# Fitting a minibinder to a hydrophobic surface with a polar rim

A site that mixes oily and polar surfaces asks two things of a binder. It must cover the nonpolar side chains closely, and it must supply partners for any polar groups that it takes away from water. The ATLF-like domain-containing protein of Paenibacillus larvae poses this problem, with leucine, isoleucine, valine and phenylalanine lying beside loops that offer aspartates and backbone hydrogen bonds. All structures and outcomes here are computed predictions, not measurements, and real binding may differ.

Target sequence: MVHRTETLLEQFISHIPRNILVGSVEKMNQDAAFIFTDNSLVFYDGNPDDLGFYNPAKKNLIIQINHEGHILKKDEVINTLFHEFGHTVDDLLFDNISLEKEFNEIYEEEKDNITIEEYIKEDSVEFFGGVFGYLYSPNLQQREQIQREAPKTCEFIKNLVENYPSL

Starting 64-residue minibinder: NDFKDDDDLDNLDEEELSKRQKELTKVLGKKHGPEELAIIKIKAKALAKDGDKKKIIKILIKYV

Predicted starting complex, target first:
Amino acid sequence: MVHRTETLLEQFISHIPRNILVGSVEKMNQDAAFIFTDNSLVFYDGNPDDLGFYNPAKKNLIIQINHEGHILKKDEVINTLFHEFGHTVDDLLFDNISLEKEFNEIYEEEKDNITIEEYIKEDSVEFFGGVFGYLYSPNLQQREQIQREAPKTCEFIKNLVENYPSL
Amino acid sequence: NDFKDDDDLDNLDEEELSKRQKELTKVLGKKHGPEELAIIKIKAKALAKDGDKKKIIKILIKYV
């Protein structure tokens, strides 16, 4: 487990832009920002049916490594980590820009083009988190697919990231 | 910036552990640049599993 978590962290650290990583860590929960757990998410005030979540009240990120008695595959944990980190970035760095008019117009235009994952179409907040996660995924096929399916959303997010203050 | 033996951690409550973590983070901030410090904080918190503050502190001490 520790070795698997270390490998996952190296992929995350190497694919998230440094300014975003530093900015997020500065604004996240200073005690326990990243929690990997075998416990039900109920212990962290989350939904027991989810594989992870970002808690905006506590400013922390909780990721399951075991769900309902089953060890999750590395790719599932990575996908959840990147997706929920997308919500973290939206909330802490960009003041819930996913709820703003400009982003919502892009979401409405592009949501119906998505085939990579049905769940991210649910609302503009999930769309931001999901597209962010695929845009920076360690999986090249996922990065290429999301840029084909949601090019304007990807460009919007890239612009936010590139303009976020450097160290 | 000298820290006592980690055996003392077992006697600290959550508030004292948080204070110890903050002190240790300040020491690390004097030694490391902001990118390195952020990476160290992510690793300590994620590798500790379940947010275990004693384990977080033990990992952070390795970077002093």

In the starting model, binder helix 3 lies across the hydrophobic surface, while helix 2, helix 4 and the loop after helix 3 meet the rim. Each trial alters the parent sequence, meaning the best design so far, and is judged against it. Substitutions are always in the binder.

## The polar rim and the hydrophobic center

Trial 1 substitutes S to E at position 18 in helix 2 and K to R at position 53 in helix 4. Both original residues engage target D31, the serine by a hydrogen bond and the lysine by a salt bridge. For the binder carrying this pair, predicted association is disfavored relative to the parent sequence. No reliable binding arrangement emerges. Glutamate may repel the aspartate, but its effect cannot be separated from that of the arginine.

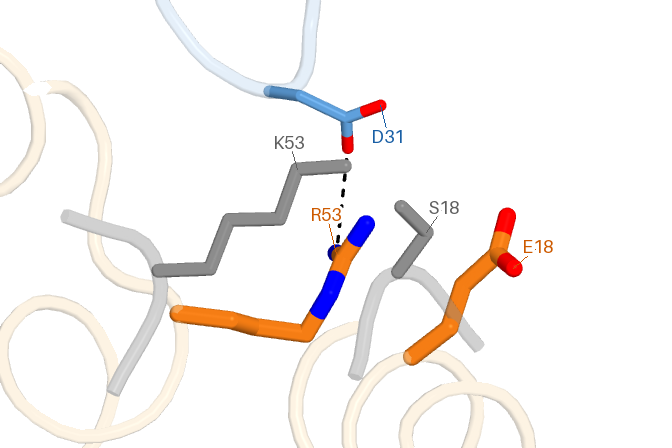
S to E at position 18 and K to R at position 53 beside target D31, with old side chains gray, new ones orange and target residues blue. The close-ups each come from a single predicted structure, whose polar contacts are dashed; a bond that most other predictions lack is treated as absent in the text.

Trial 2 substitutes A to W at position 46, where helix 3 rests against target L9 and F36. With tryptophan, modelled association seems to deteriorate, and the binder's placement becomes uncertain. A space that holds a methyl group probably cannot admit an indole ring without displacing the helix.

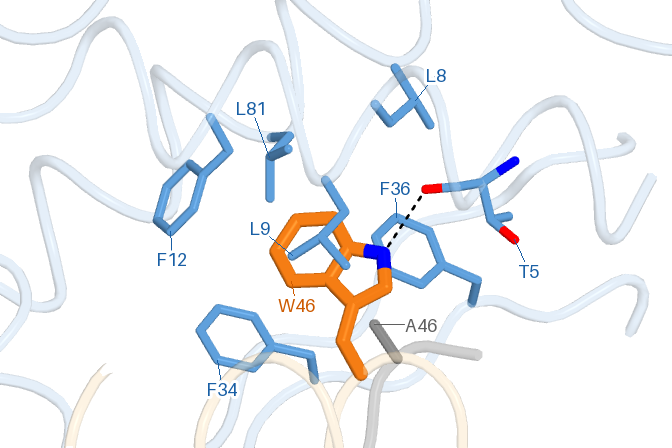
A to W at position 46, among target residues including L9, F12, F34 and F36.

Trial 3 substitutes D to Y at position 50, in the loop after helix 3. The aspartate hydrogen-bonds to target T37 and Y44, and its backbone pairs with that of target F36. In the prediction, this mutant looks like a large step backward, with no well-defined complex. Tyrosine has the same backbone groups, so the likely cause is the exchange of a compact, charged acceptor for a bulky ring.

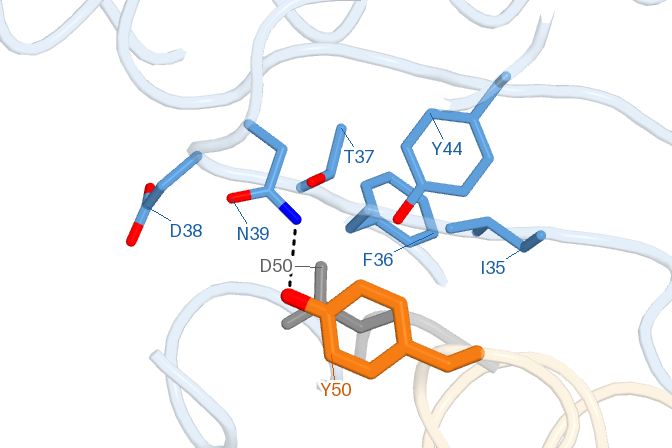
D to Y at position 50, near target F36, T37, D38 and Y44.

Trial 4 substitutes I to W at position 42, where helix 3 nestles among target L21, V25 and F34. For this binder, computed association is less favorable than for the parent sequence, and the model cannot place it with assurance. Both residues are hydrophobic, which suggests that size and shape govern this position.

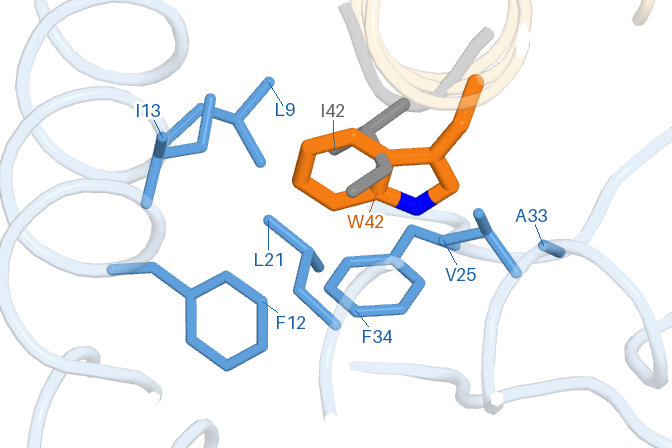
I to W at position 42, with target F12, I13, L21, V25 and F34.

Trial 5 substitutes Q to F at position 21 in helix 2, whose glutamine hydrogen-bonds to the backbone of target Q30 and D31. With phenylalanine, predicted association seems to weaken, and no dependable orientation is found. A phenyl ring cannot replace those bonds and may leave the target's loop without a polar partner. The starting design remains the parent sequence.

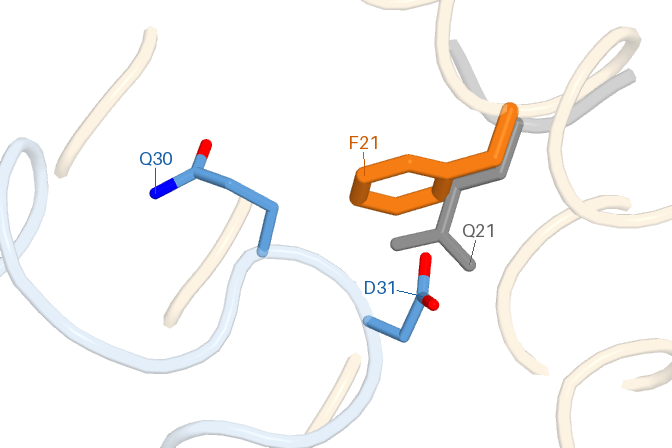
Q to F at position 21, beside target Q30 and D31.

Trial 6 substitutes A to G at position 46, removing the methyl group that meets target L9 and F36. As modelled, this mutant looks like an improvement, and it becomes the parent sequence. Glycine only grazes target T5, L9, F34 and F36, but binder I42, one turn away, now also reaches target F12 and I13. Although glycine usually destabilizes a helix, the extra clearance may let this one settle more snugly, a reading that also fits the tryptophan result.

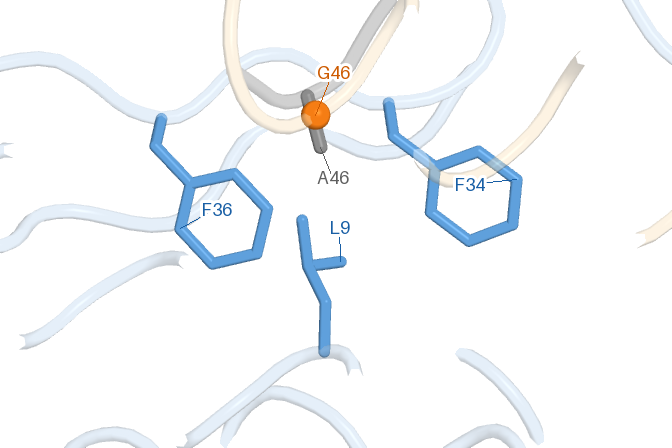
A to G at position 46, facing target L9, F34 and F36.

## Charged side chains in and around the interface

Trial 7 substitutes K to E at position 19, a helix 2 residue with no lasting target contact. For the binder carrying this charge reversal, predicted association is strongly disfavored relative to the parent sequence. The complex is no longer well defined, and the contacts do not explain why.

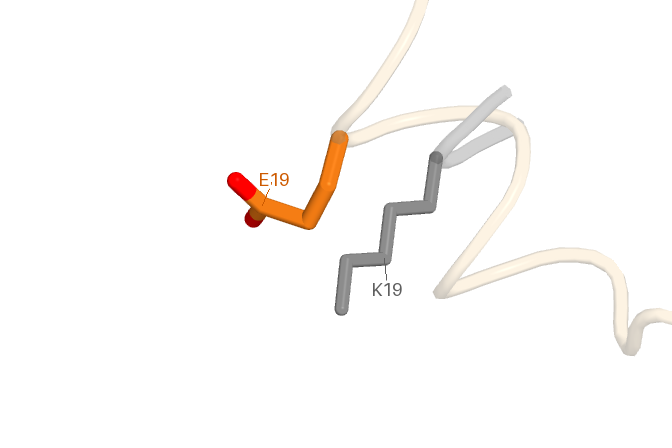
K to E at position 19, overlaid on the earlier design's pose, with no target residue near enough to draw.

Trial 8 substitutes D to Y at position 50 again, now alongside binder G46. The aspartate still bonds to target T37, Y44 and the F36 backbone. With tyrosine, computed association seems to deteriorate sharply, and the binder has no secure placement. The same result in two backgrounds supports the idea that this loop's hydrogen bonds help hold the binder in register.

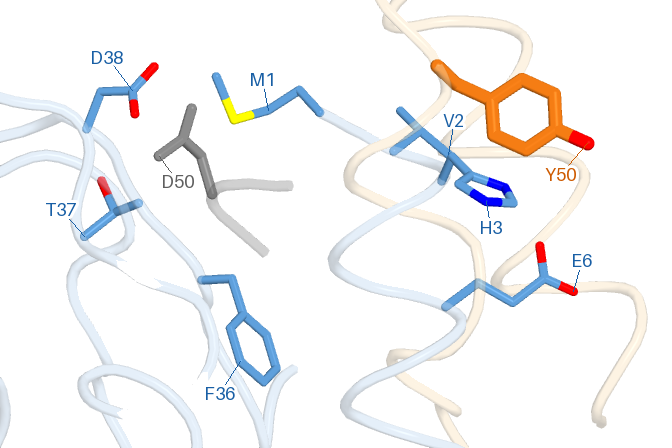
D to Y at position 50, overlaid on the earlier design's pose, near target V2, E6, F36, T37 and D38.

Trial 9 substitutes K to F at position 43 in helix 3 and K to Y at position 53 in helix 4. The first lysine lies against target I13, and the second forms the salt bridge to target D31. This mutant looks like a major setback for predicted binding. The binder docks differently, with F43 among target L9, F12, F34 and F36, while binder Y53 makes no persistent contact. Either substitution could be responsible, and new hydrophobic contacts evidently need not make a better interface overall.

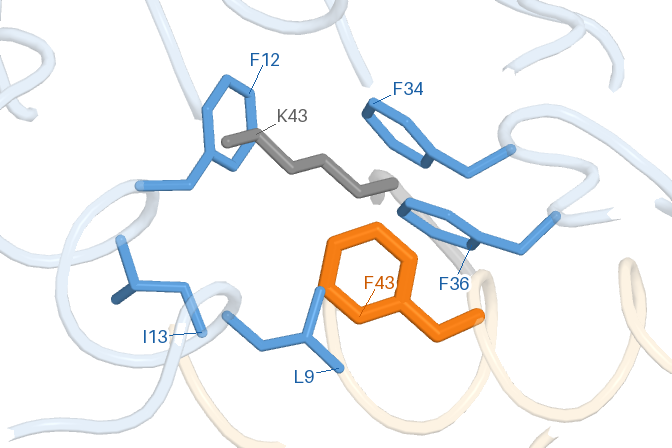
K to F at position 43, with the old binder overlaid on the new pose, among target L9, F12, I13, F34 and F36.

Trial 10 substitutes E to R at position 35, early in helix 3, where glutamate touches target R18 and V22. For the binder carrying arginine, modelled association is far less favorable than for the parent sequence. No trustworthy arrangement appears, plausibly because a positive charge now faces the target's own arginine.

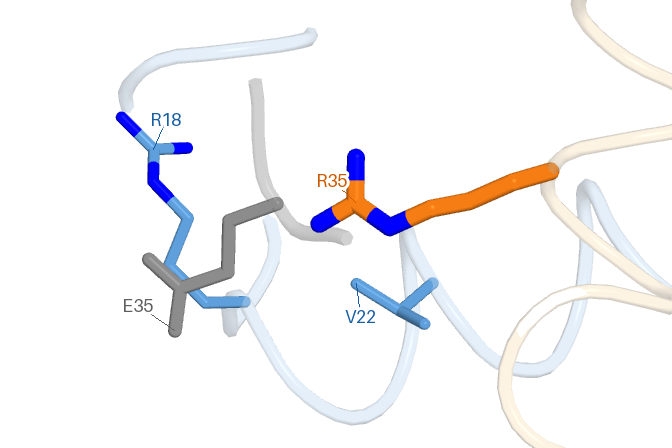
E to R at position 35, overlaid on the earlier design's pose, beside target R18 and V22.

## The target's Q30 loop and the binder's periphery

Trial 11 substitutes K to E at position 19 and K to Y at position 45. The helix 2 lysine has no regular target partner, whereas the helix 3 lysine hydrogen-bonds to the backbone of target N29 and Q30. With both substitutions, predicted association seems to improve greatly, and both join G46 in the parent sequence.

Binder E19 stays clear of the target. Binder Y45 keeps the backbone bond to target Q30 and lies along target Q30, D31, A32, A33 and F34. Tyrosine plausibly suits this boundary because it combines a broad ring with a hydrogen-bonding hydroxyl. This variant differs from that of trial 7 only at position 45, so the tyrosine accounts for the gap between them. Whether E19 helps alongside it is untested.

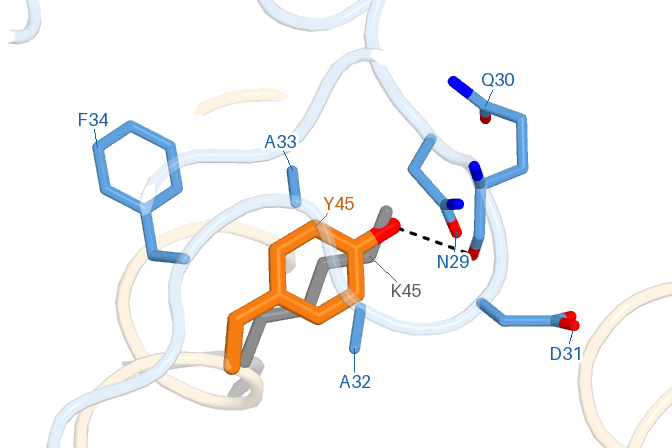
K to Y at position 45, alongside target N29 through F34.

Trial 12 substitutes D to T at position 13, in a loop, and K to E at position 55, in helix 4. Neither original residue consistently touches the target. In the prediction, this mutant looks like a wash, and it is not carried forward. The new side chains also stay out of contact, which may explain the indifference. A hydrogen bond appears between the backbone of binder G46 and target T5, without evident benefit.

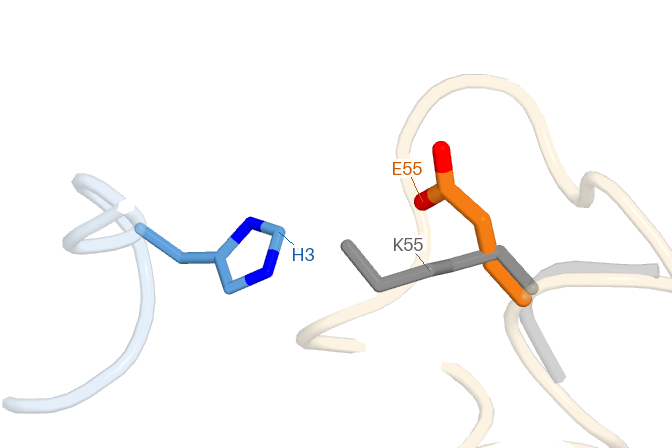
K to E at position 55, with target H3.

Trial 13 substitutes T to I at position 25, a helix 2 site without sustained target contact. For the binder carrying isoleucine, expected association is on par with the parent sequence, which is retained. The isoleucine just brushes target Q30, and binder L47 picks up contact with target T5. These additions are presumably too marginal to matter.

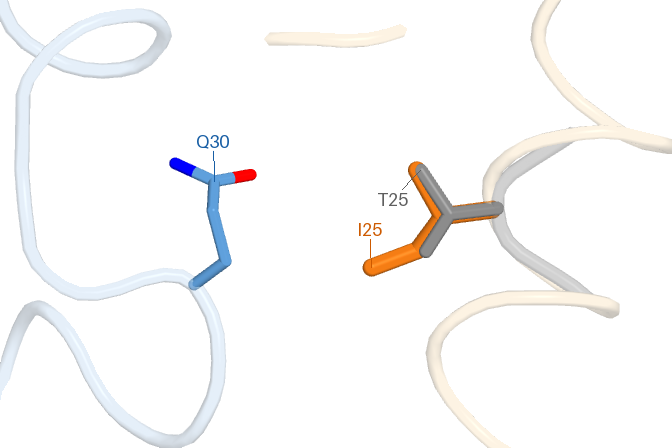
T to I at position 25, near target Q30.

## The face of helix 3 and outlying positions

Trial 14 substitutes Y to K at position 45 and G to A at position 46, restoring the starting residues. The tyrosine covers target Q30 through F34, and the glycine skims target T5, L9, F34 and F36. With these reversions, modelled association seems to deteriorate greatly.

Binder K45 bonds to the backbone of target N29 and Q30 and touches target D31 through A33, but misses F34. Binder A46 meets target L9 and F36, while binder L47 gains target T5 and binder I42 loses target I13. The changes fit the proposed value of a ring at position 45 and clearance at position 46, although this trial cannot divide the loss between them.

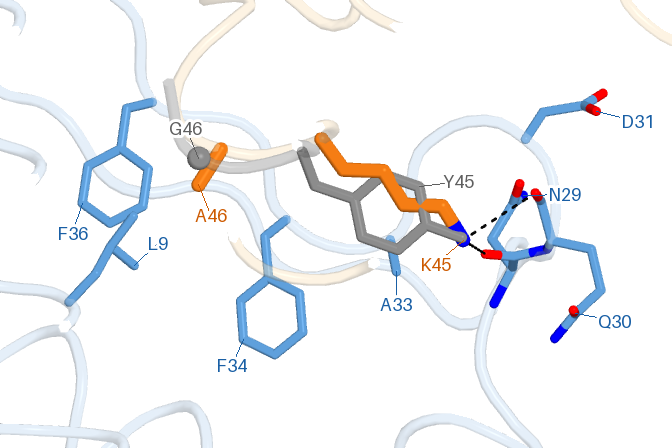
Y to K at position 45 and G to A at position 46, with target L9, N29, Q30, D31, F34 and F36.

Trial 15 substitutes A to L at position 38 in helix 3 and I to A at position 56 in helix 4. The original alanine sits against target V22 and V25, and the isoleucine against target A32. As computed, this mutant looks like a long step backward. Binder L38 adds target L21 and binder L47 gains target T5, but binder A56 falls out of contact. Binder P34, K41 and I42 also lose their contacts with target L167, V25 and F34, respectively. Leucine may wedge helix 3 outward, alanine may remove support from helix 4, or both may contribute.

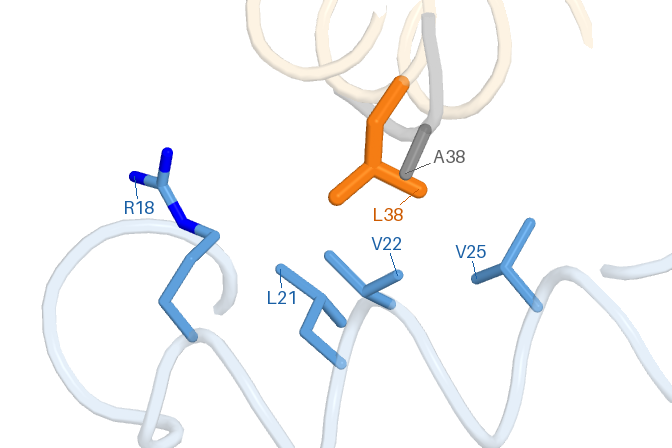
A to L at position 38, among target R18, L21, V22 and V25.

Trial 16 substitutes D to T at position 13 alone, at a loop site with no stable target contact. For this binder, predicted association is about level with the parent sequence, which stays unchanged. Threonine likewise finds no target partner. Together with trial 12, this suggests that neither it nor glutamate at position 55 has much influence.

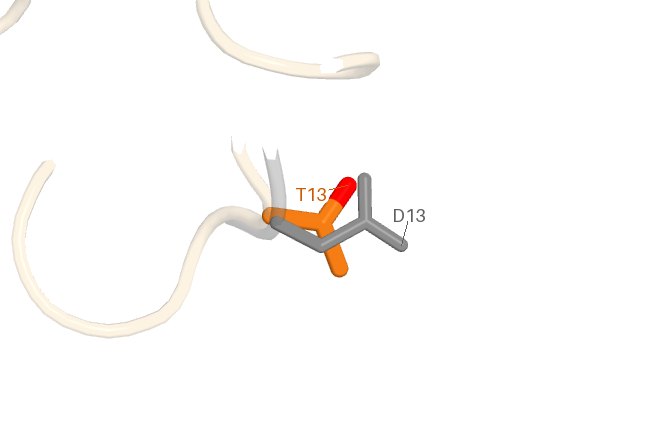
D to T at position 13, with no target residue close enough to be shown.

## The interface as a whole

The best design is that of trial 11, with predicted binding far more favorable than at the start and a confidently modelled interface. It carries K to E at position 19, K to Y at position 45 and A to G at position 46.

Final sequence: NDFKDDDDLDNLDEEELSERQKELTKVLGKKHGPEELAIIKIKAYGLAKDGDKKKIIKILIKYV

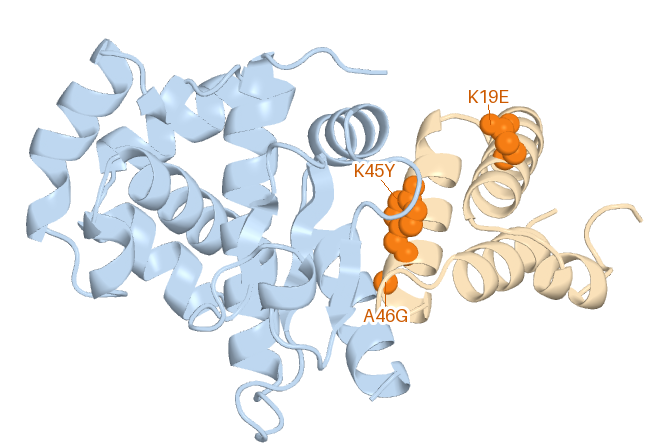
The whole final complex, with the target pale blue, the binder pale orange and side chains that differ from the start as orange spheres.

The predictions favor a binder whose helix 3 fits closely against the hydrophobic surface. That means a medium-sized aliphatic residue at position 42, where isoleucine reaches target F12, I13, L21, V25 and F34, with glycine at position 46 and tyrosine at position 45 along the target's Q30 loop. Keeping binder A38 small and I56 large and nonpolar also appears prudent, though they are only tested together.

At the rim, the predictions favor matched polar partners: binder D50 for target T37 and Y44, binder Q21 for the backbone of target Q30 and D31, and binder E35 for a salt bridge with target R18. On the evidence of paired substitutions, binder S18 and K53 are worth keeping beside target D31. The predictions disfavor tryptophan at positions 42 and 46, aromatic rings in place of the hydrogen-bonding side chains at positions 21 and 50, and a positive charge facing target R18.